Designing a minibinder against ZapA

This site on the cell division protein ZapA, from a candidate division WOR-3 bacterium, poses a mixed chemical problem. A binder must cover a hydrophobic surface, satisfy the backbone of an exposed strand edge, and accommodate the acidic side chains around both.

Target sequence: MPDLFSNVRGKRQIRFKNMEFEIFCDKEDEAILDEVVNFVESRFKEEEERLSRMRLDIDWATVLVNVIFDVAYRYLILKKDSDKLIESVKFNIHRIDAKLGGPQNA

Starting binder, 86 residues: MSSSEEEQELFEFLMKILMELAKDSRMRFLLAFLIAMLLAAFTGGAISPVIDFKRNPDGDIDLTITLRDKKSKGKKDEDITIKVPN

The two are predicted to dock like this:
């Protein structure tokens, strides 16, 4: 039986560079929030290292801008591919439907 | 080439992109964090964002970002709250 006293909301204090964030979420979302924070921190590090190899020093705000574009680009590509897959599934379901349903009318 | 006006236009463009992407409930956690980082970066760290993810009974998540000035000792009456639209 779920614990009725677990309505206490989760809190995270995150420090990144000279930035401080407070994040509040429901208890059930803490795990996904931790995964998101780890993902963003990893992407920031990877991008910082990549830009550093091309240039000796790069301002972290510039790194952040590149991470934002990278995430946006990856999301849009994934969304486009997902939409194509969904349409393909819909098309194949219609063909299966017609194949199985056609004898009803014939 | 670079100017204060160009930096403001870039900030507004990125914020618009992130806010639009945040309408997708699957992405709200990730984009909320990026939005908060962008706000903090633009202010040079003078703002301490507070992000609130509130799960609705239908399973969707309401995202609220509150901007807290670090130097005003956190007076809540002066906080600015932004709701990210669905």
């Amino acid at each position: 039986m779920p614990d009725l006293f677990s309505n206490v909301r989760g809190k995270r204090q995150i420090r990144f560079k000279n930035m401080e964030f407070e994040i509040f979420c429901d208890k059930e979302d803490e795990a996904i929030l931790d995964e998101v924070v780890n993902f963003v921190e990893s992407r920031f590090k990877e991008e910082e290292e990549r830009l550093s190899r091309m240039r000796l020093d790069i301002d972290w705000a510039t790194v952040l801008v590149n991470v934002i574009f990278d995430v946006a680009y990856r999301y849009l590509i994934l969304k486009k591919d997902s939409d194509k897959l969904i349409e393909s599934v819909k098309f194949n379901i219609h063909r299966i439907d017609a194949k199985l349903g056609g004898p009803q009318n014939a | 080439m670079s100017s204060s006006e160009e930096e403001q236009e870039l900030f507004e463009f990125l914020m618009k992109i992130l806010m639009e992407l945040a309408k997708d409930s699957r992405m709200r956690f990730l984009l909320a964090f990026l939005i908060a980082m962008l706000l903090a970066a633009f202010t040079g760290g003078a703002i301490s964002p507070v992000i609130d993810f509130k799960r609705n009974p239908d399973g969707d998540i309401d995202l609220t970002i509150t901007l807290r000035d670090k130097k005003s000792k956190g007076k809540k009456d002066e906080d600015i709250t932004i709701k990210v639209p669905n």

The binder's first helix lies against target I68, F69 and Y75, its second covers target F21, V40 and F44, and its first strand pairs with target E22 and F24. All structures and outcomes here are computed predictions, untested by experiment. Each design modifies the parent sequence, meaning the best binder so far, and residues are the binder's unless marked as the target's.

1. A36D, P49F and F53Q together reduce predicted binding. In the parent sequence, A36 and P49 touch target F21, and F53 touches target I23 and C25. The model cannot place the new design reliably, so a penalty for burying polar groups is only an inference.

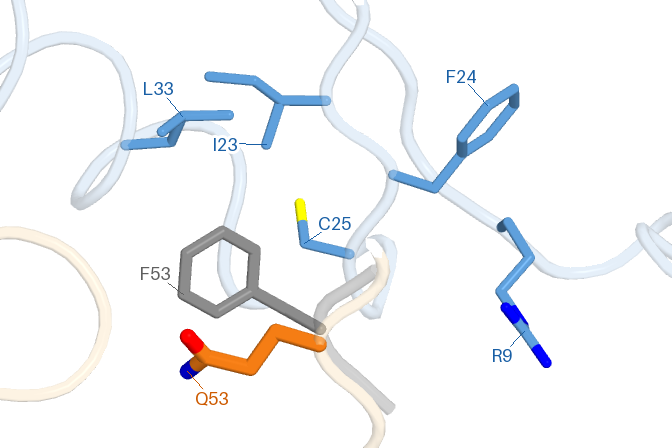
F53Q near target I23 and C25, with the old side chain gray, the new one orange and target residues blue. The close-ups each come from a single predicted structure, whose polar contacts are dashed; some don't hold up in repeat predictions, and the text doesn't count them.

2. With F29L, M37W and K54I, predicted affinity falls. Beforehand, F29 meets target D29 and I32, M37 sits among target F16, F21, F44 and L64, and K54 is peripheral. Tryptophan may overfill that pocket, but there is no dependable modelled complex to show it.

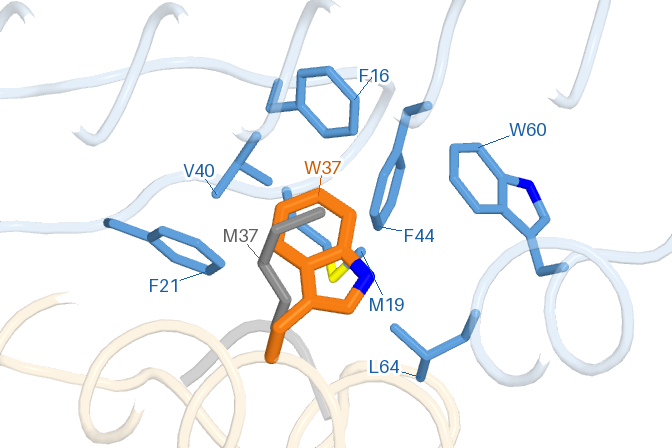
M37W among target F16, F21, F44 and L64.

3. A40L and F53L improve predicted binding, and both are carried forward. On the second helix, L40 reaches target F21 as well as M19. On the first strand, L53 gives up packing against target I23 and C25 but keeps backbone hydrogen bonds to target R9 and F24. Better coverage of target F21 may outweigh the losses, though neither substitution is tested alone.

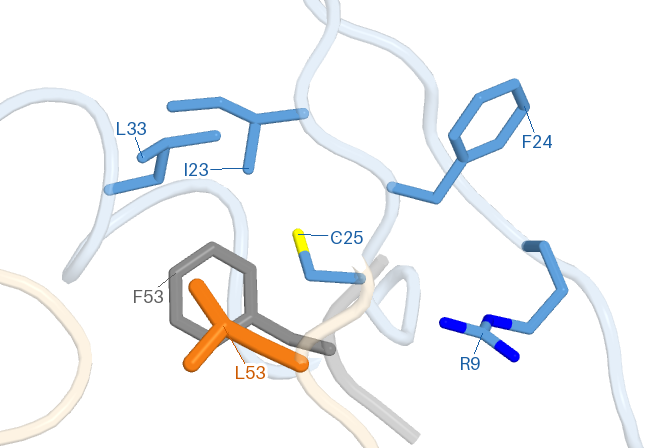
F53L beside target R9, I23, F24 and C25.

4. F33Y is superior by the score and joins the parent sequence. Both rings project from the second helix onto target I14, F21, V36, V37 and V40. The added hydroxyl shows no hydrogen bond in this structure, so the contacts leave the gain unexplained.

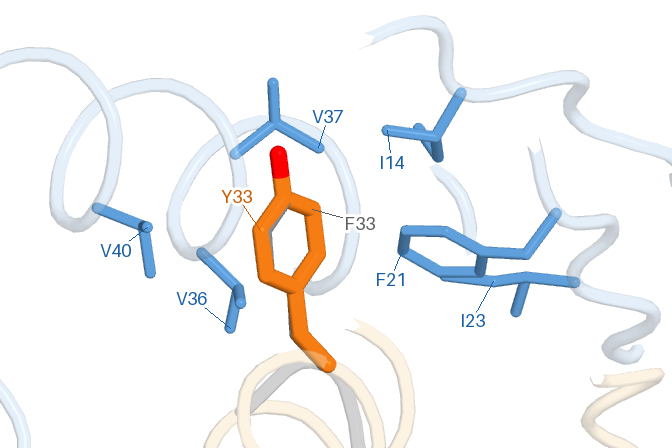
F33Y among target I14, F21, V37 and V40.

5. L40Y leaves predicted binding essentially unchanged, so L40 stays. Tyrosine keeps target M19 and trades target F21 for N18 and E20, apparently an even exchange. Elsewhere, Y33 forms a hydrogen bond to target E41.

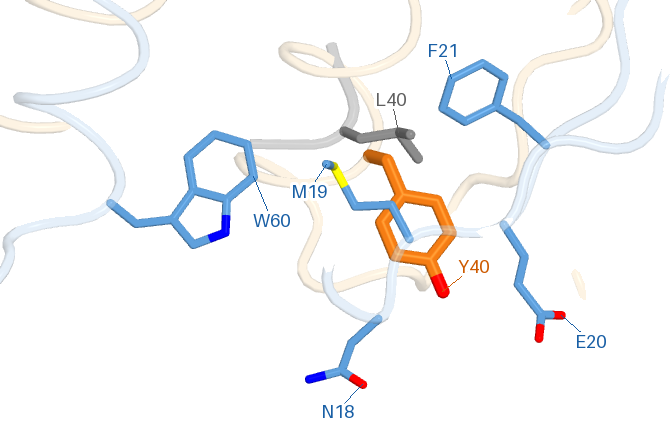
L40Y near target N18, M19, E20 and F21.

6. Predicted affinity holds level with P49L, which is not kept. Leucine loses proline's contact with target F21, while the backbone bonds to target E22 with either residue. Strand pairing may matter more here than the side chain.

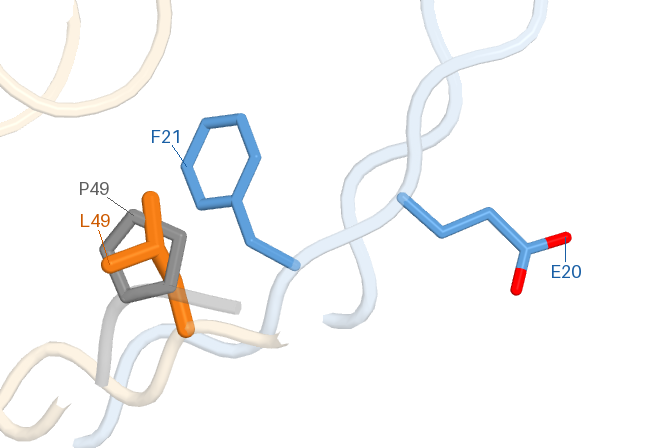
P49L beside target E20 and F21.

7. A36G, A41K and L53F make the design far less likely to bind, by the model. Glycine nearly loses target F21. K41 retains alanine's contact with target W60 and adds target A61 and a salt bridge to target D59, while F53 regains target I23 and C25. These additions do not rescue the design, and the loss cannot be assigned to one substitution.

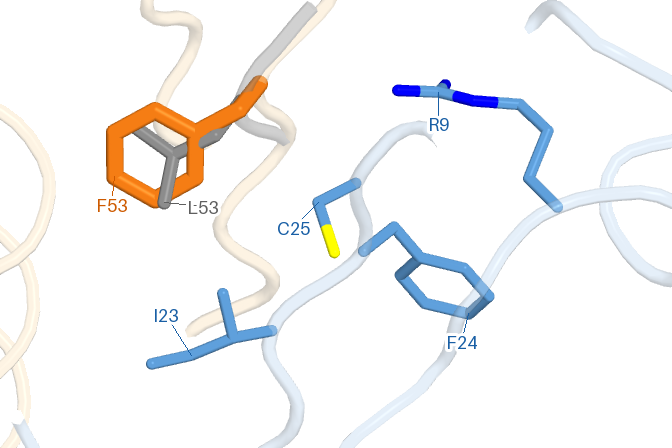
L53F beside target I23, F24 and C25.

8. Predicted affinity falls sharply with A36Y alone. Like alanine, tyrosine touches target F21, and it adds a hydrogen bond to the backbone of target E22. However, P49 loses target F21 and F29 loses target C25, suggesting that the large ring disturbs a close fit.

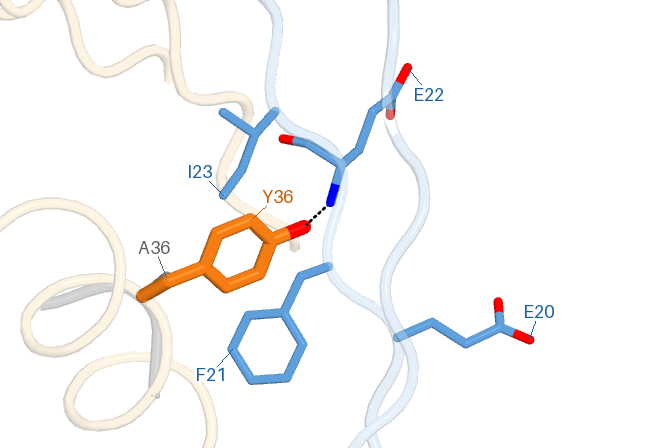
A36Y near target F21 and E22.

9. M37I, L38V and P49A raise predicted affinity, and all enter the parent sequence. I37 keeps target F16, F21 and F44 while exchanging target L64 for M19, and V38 largely withdraws from target L64. A49 adds a backbone hydrogen bond with target E20, plausibly because alanine has the amide hydrogen that proline lacks. Y33 also bonds to target E41, and the individual contributions remain unresolved.

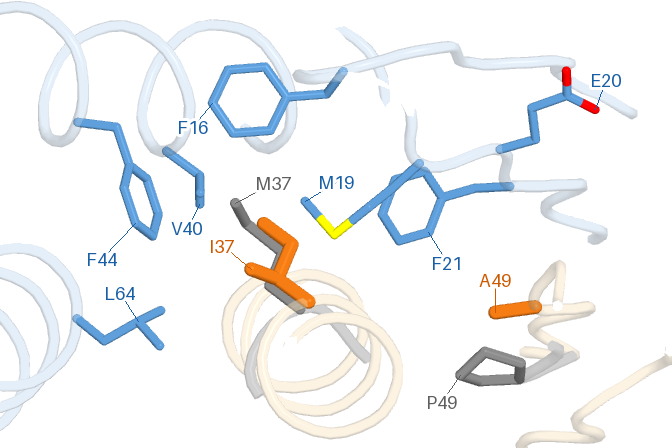
M37I and P49A with target F16, M19, E20, F21 and F44.

10. T66V is inferior by the score. Neither side chain on the second strand makes lasting contact with the target, yet S48 and K70 lose packing against target E20, and A49 loses its backbone bond there. The effect is probably indirect, perhaps a shift in the binder's sheet.

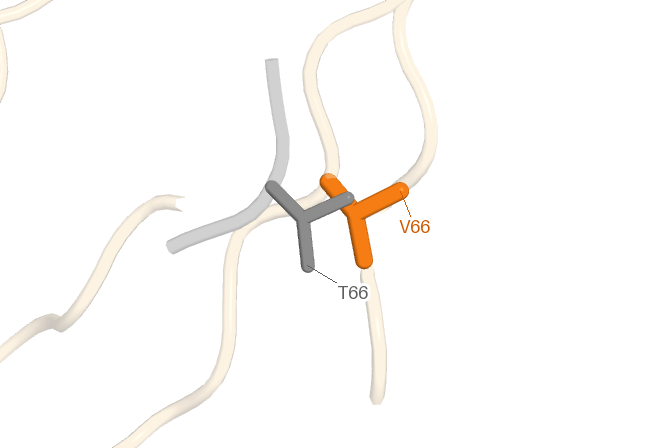
T66V, with no target residue close enough to draw.

11. F29I makes no appreciable difference to predicted binding, and F29 remains. At this end of the second helix, isoleucine keeps target D29 and L33 and exchanges target C25 and I32 for V36. An aromatic ring appears dispensable here.

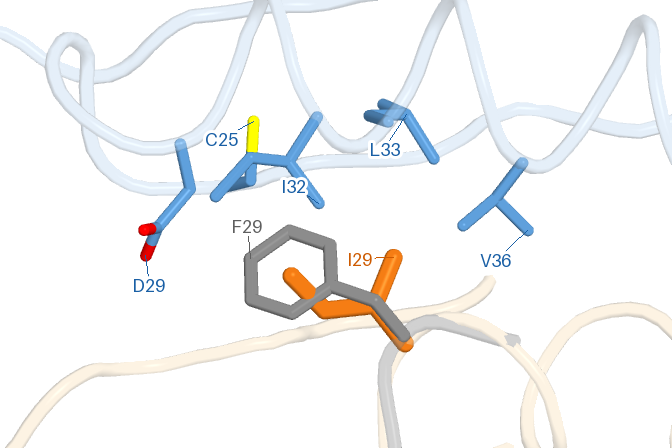
F29I among target C25, D29, I32, L33 and V36.

12. Combining S48Y with L53F reduces predicted binding. Y48 keeps serine's contact with target E20 and adds a hydrogen bond to target E22. F53 gains target I23, C25 and L33, while F29 loses target C25. The phenylalanines may compete for space, although Y48 could also be responsible.

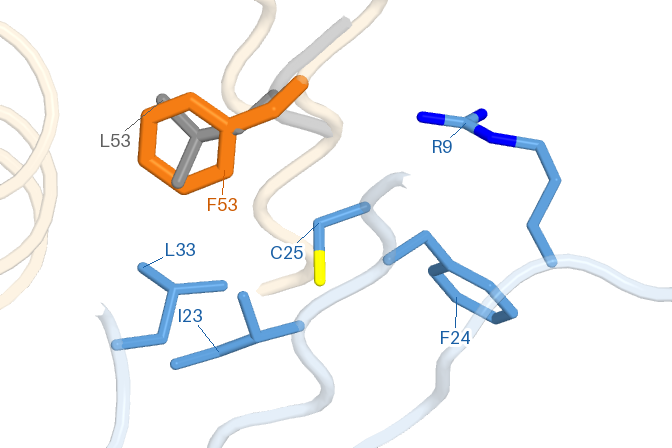
L53F near target I23, C25 and L33.

13. With L14M, F29W and Y33L, predicted binding is greatly reduced. M14 preserves the first helix's contacts with target L64, V65 and I68, while W29 loses target L33. Binder L33 loses target I14 and the hydrogen bond to target E41. Removing the tyrosine is a plausible cause, but it is not isolated.

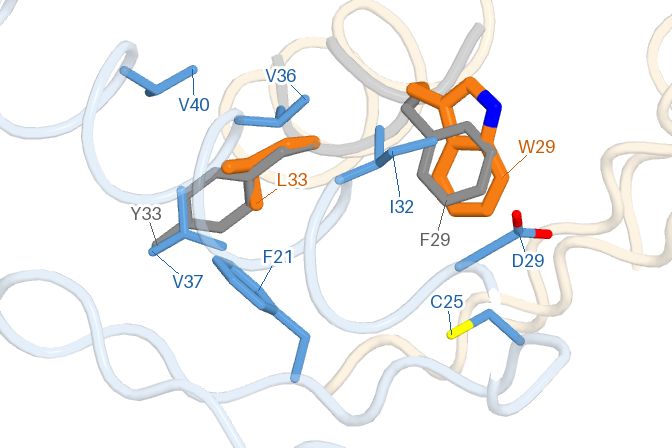
Y33L and F29W with target F21, C25, I32, V37 and V40.

14. F29L and L53W lower predicted affinity. L29 leaves target C25 and D29 and reaches target V36, while W53 keeps its backbone bonds and takes up the vacated contacts. Since isoleucine is tolerated at position 29, bulk at 53 is the likelier explanation, though unproven.

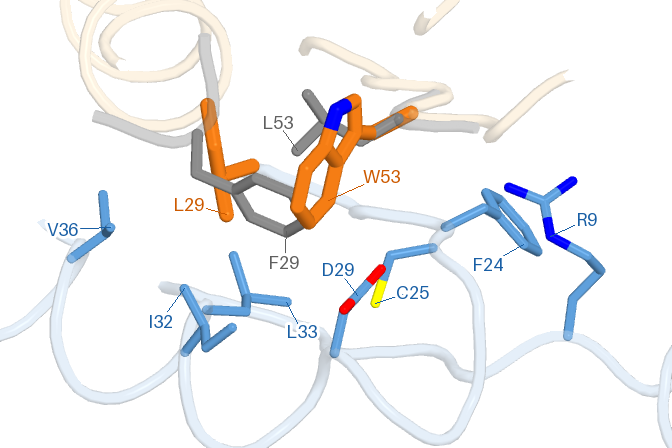
L53W and F29L near target C25, D29, L33 and V36.

15. L30R is about as likely to bind as the parent sequence, by the model, and is not adopted. Arginine on the second helix retains target V36 but loses target F39 and V71. New contacts from L34 to target I68 and from L53 to target C25 may compensate.

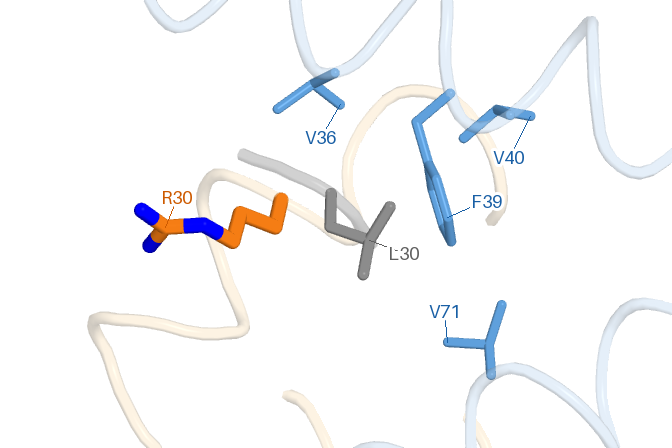
L30R beside target V36, F39 and V71.

16. Predicted binding is effectively unchanged by F29I, A36G and L63F, so the parent sequence stands. I29 keeps target L33 and trades its other partners for target V36, G36 scarcely reaches target F21, and position 63 on the second strand stays out of the interface. Glycine's tolerance here suggests that it does not alone explain design 7.

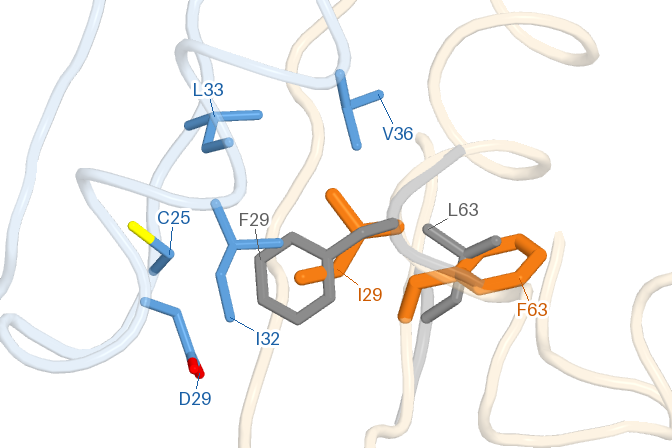
F29I and L63F, shown with target C25, I32, L33 and V36.

The best overall is design 9, which carries F33Y, M37I, L38V, A40L, P49A and F53L. It is far superior to the start by the score, and its interface is predicted with confidence.

Final sequence: MSSSEEEQELFEFLMKILMELAKDSRMRFLLAYLIAIVLLAFTGGAISAVIDLKRNPDGDIDLTITLRDKKSKGKKDEDITIKVPN

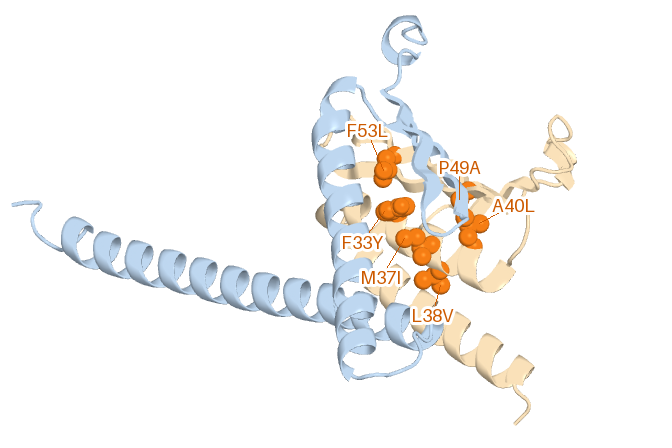
The final complex, with the target pale blue, the binder pale orange and side chains that differ from the start as orange spheres.

The predictions favor a largely hydrophobic helix fitted around target F21, with tyrosine at 33 within reach of target E41, a small residue at 36, isoleucine at 37, and leucine or tyrosine at 40. Beside it, they favor a strand whose positions 49, 51 and 53 pair with the backbone of target E20, E22 and F24, with alanine at 49 and leucine at 53. Of these gains, only the tyrosine at 33 is shown by a single substitution. Nonpolar residues at 13, 14, 17, 18 and 21 cover the target helix bearing I68 and F69, though they are little tested, while 29 tolerates isoleucine and 30 arginine.

The predictions argue against a large ring at 36 and against valine in place of T66, even though it lies outside the interface. Less certainly, because the substitutions come in groups, they also disfavor aromatics at 53, tryptophan at 37, leucine at 33, and new charges at 36 or 41.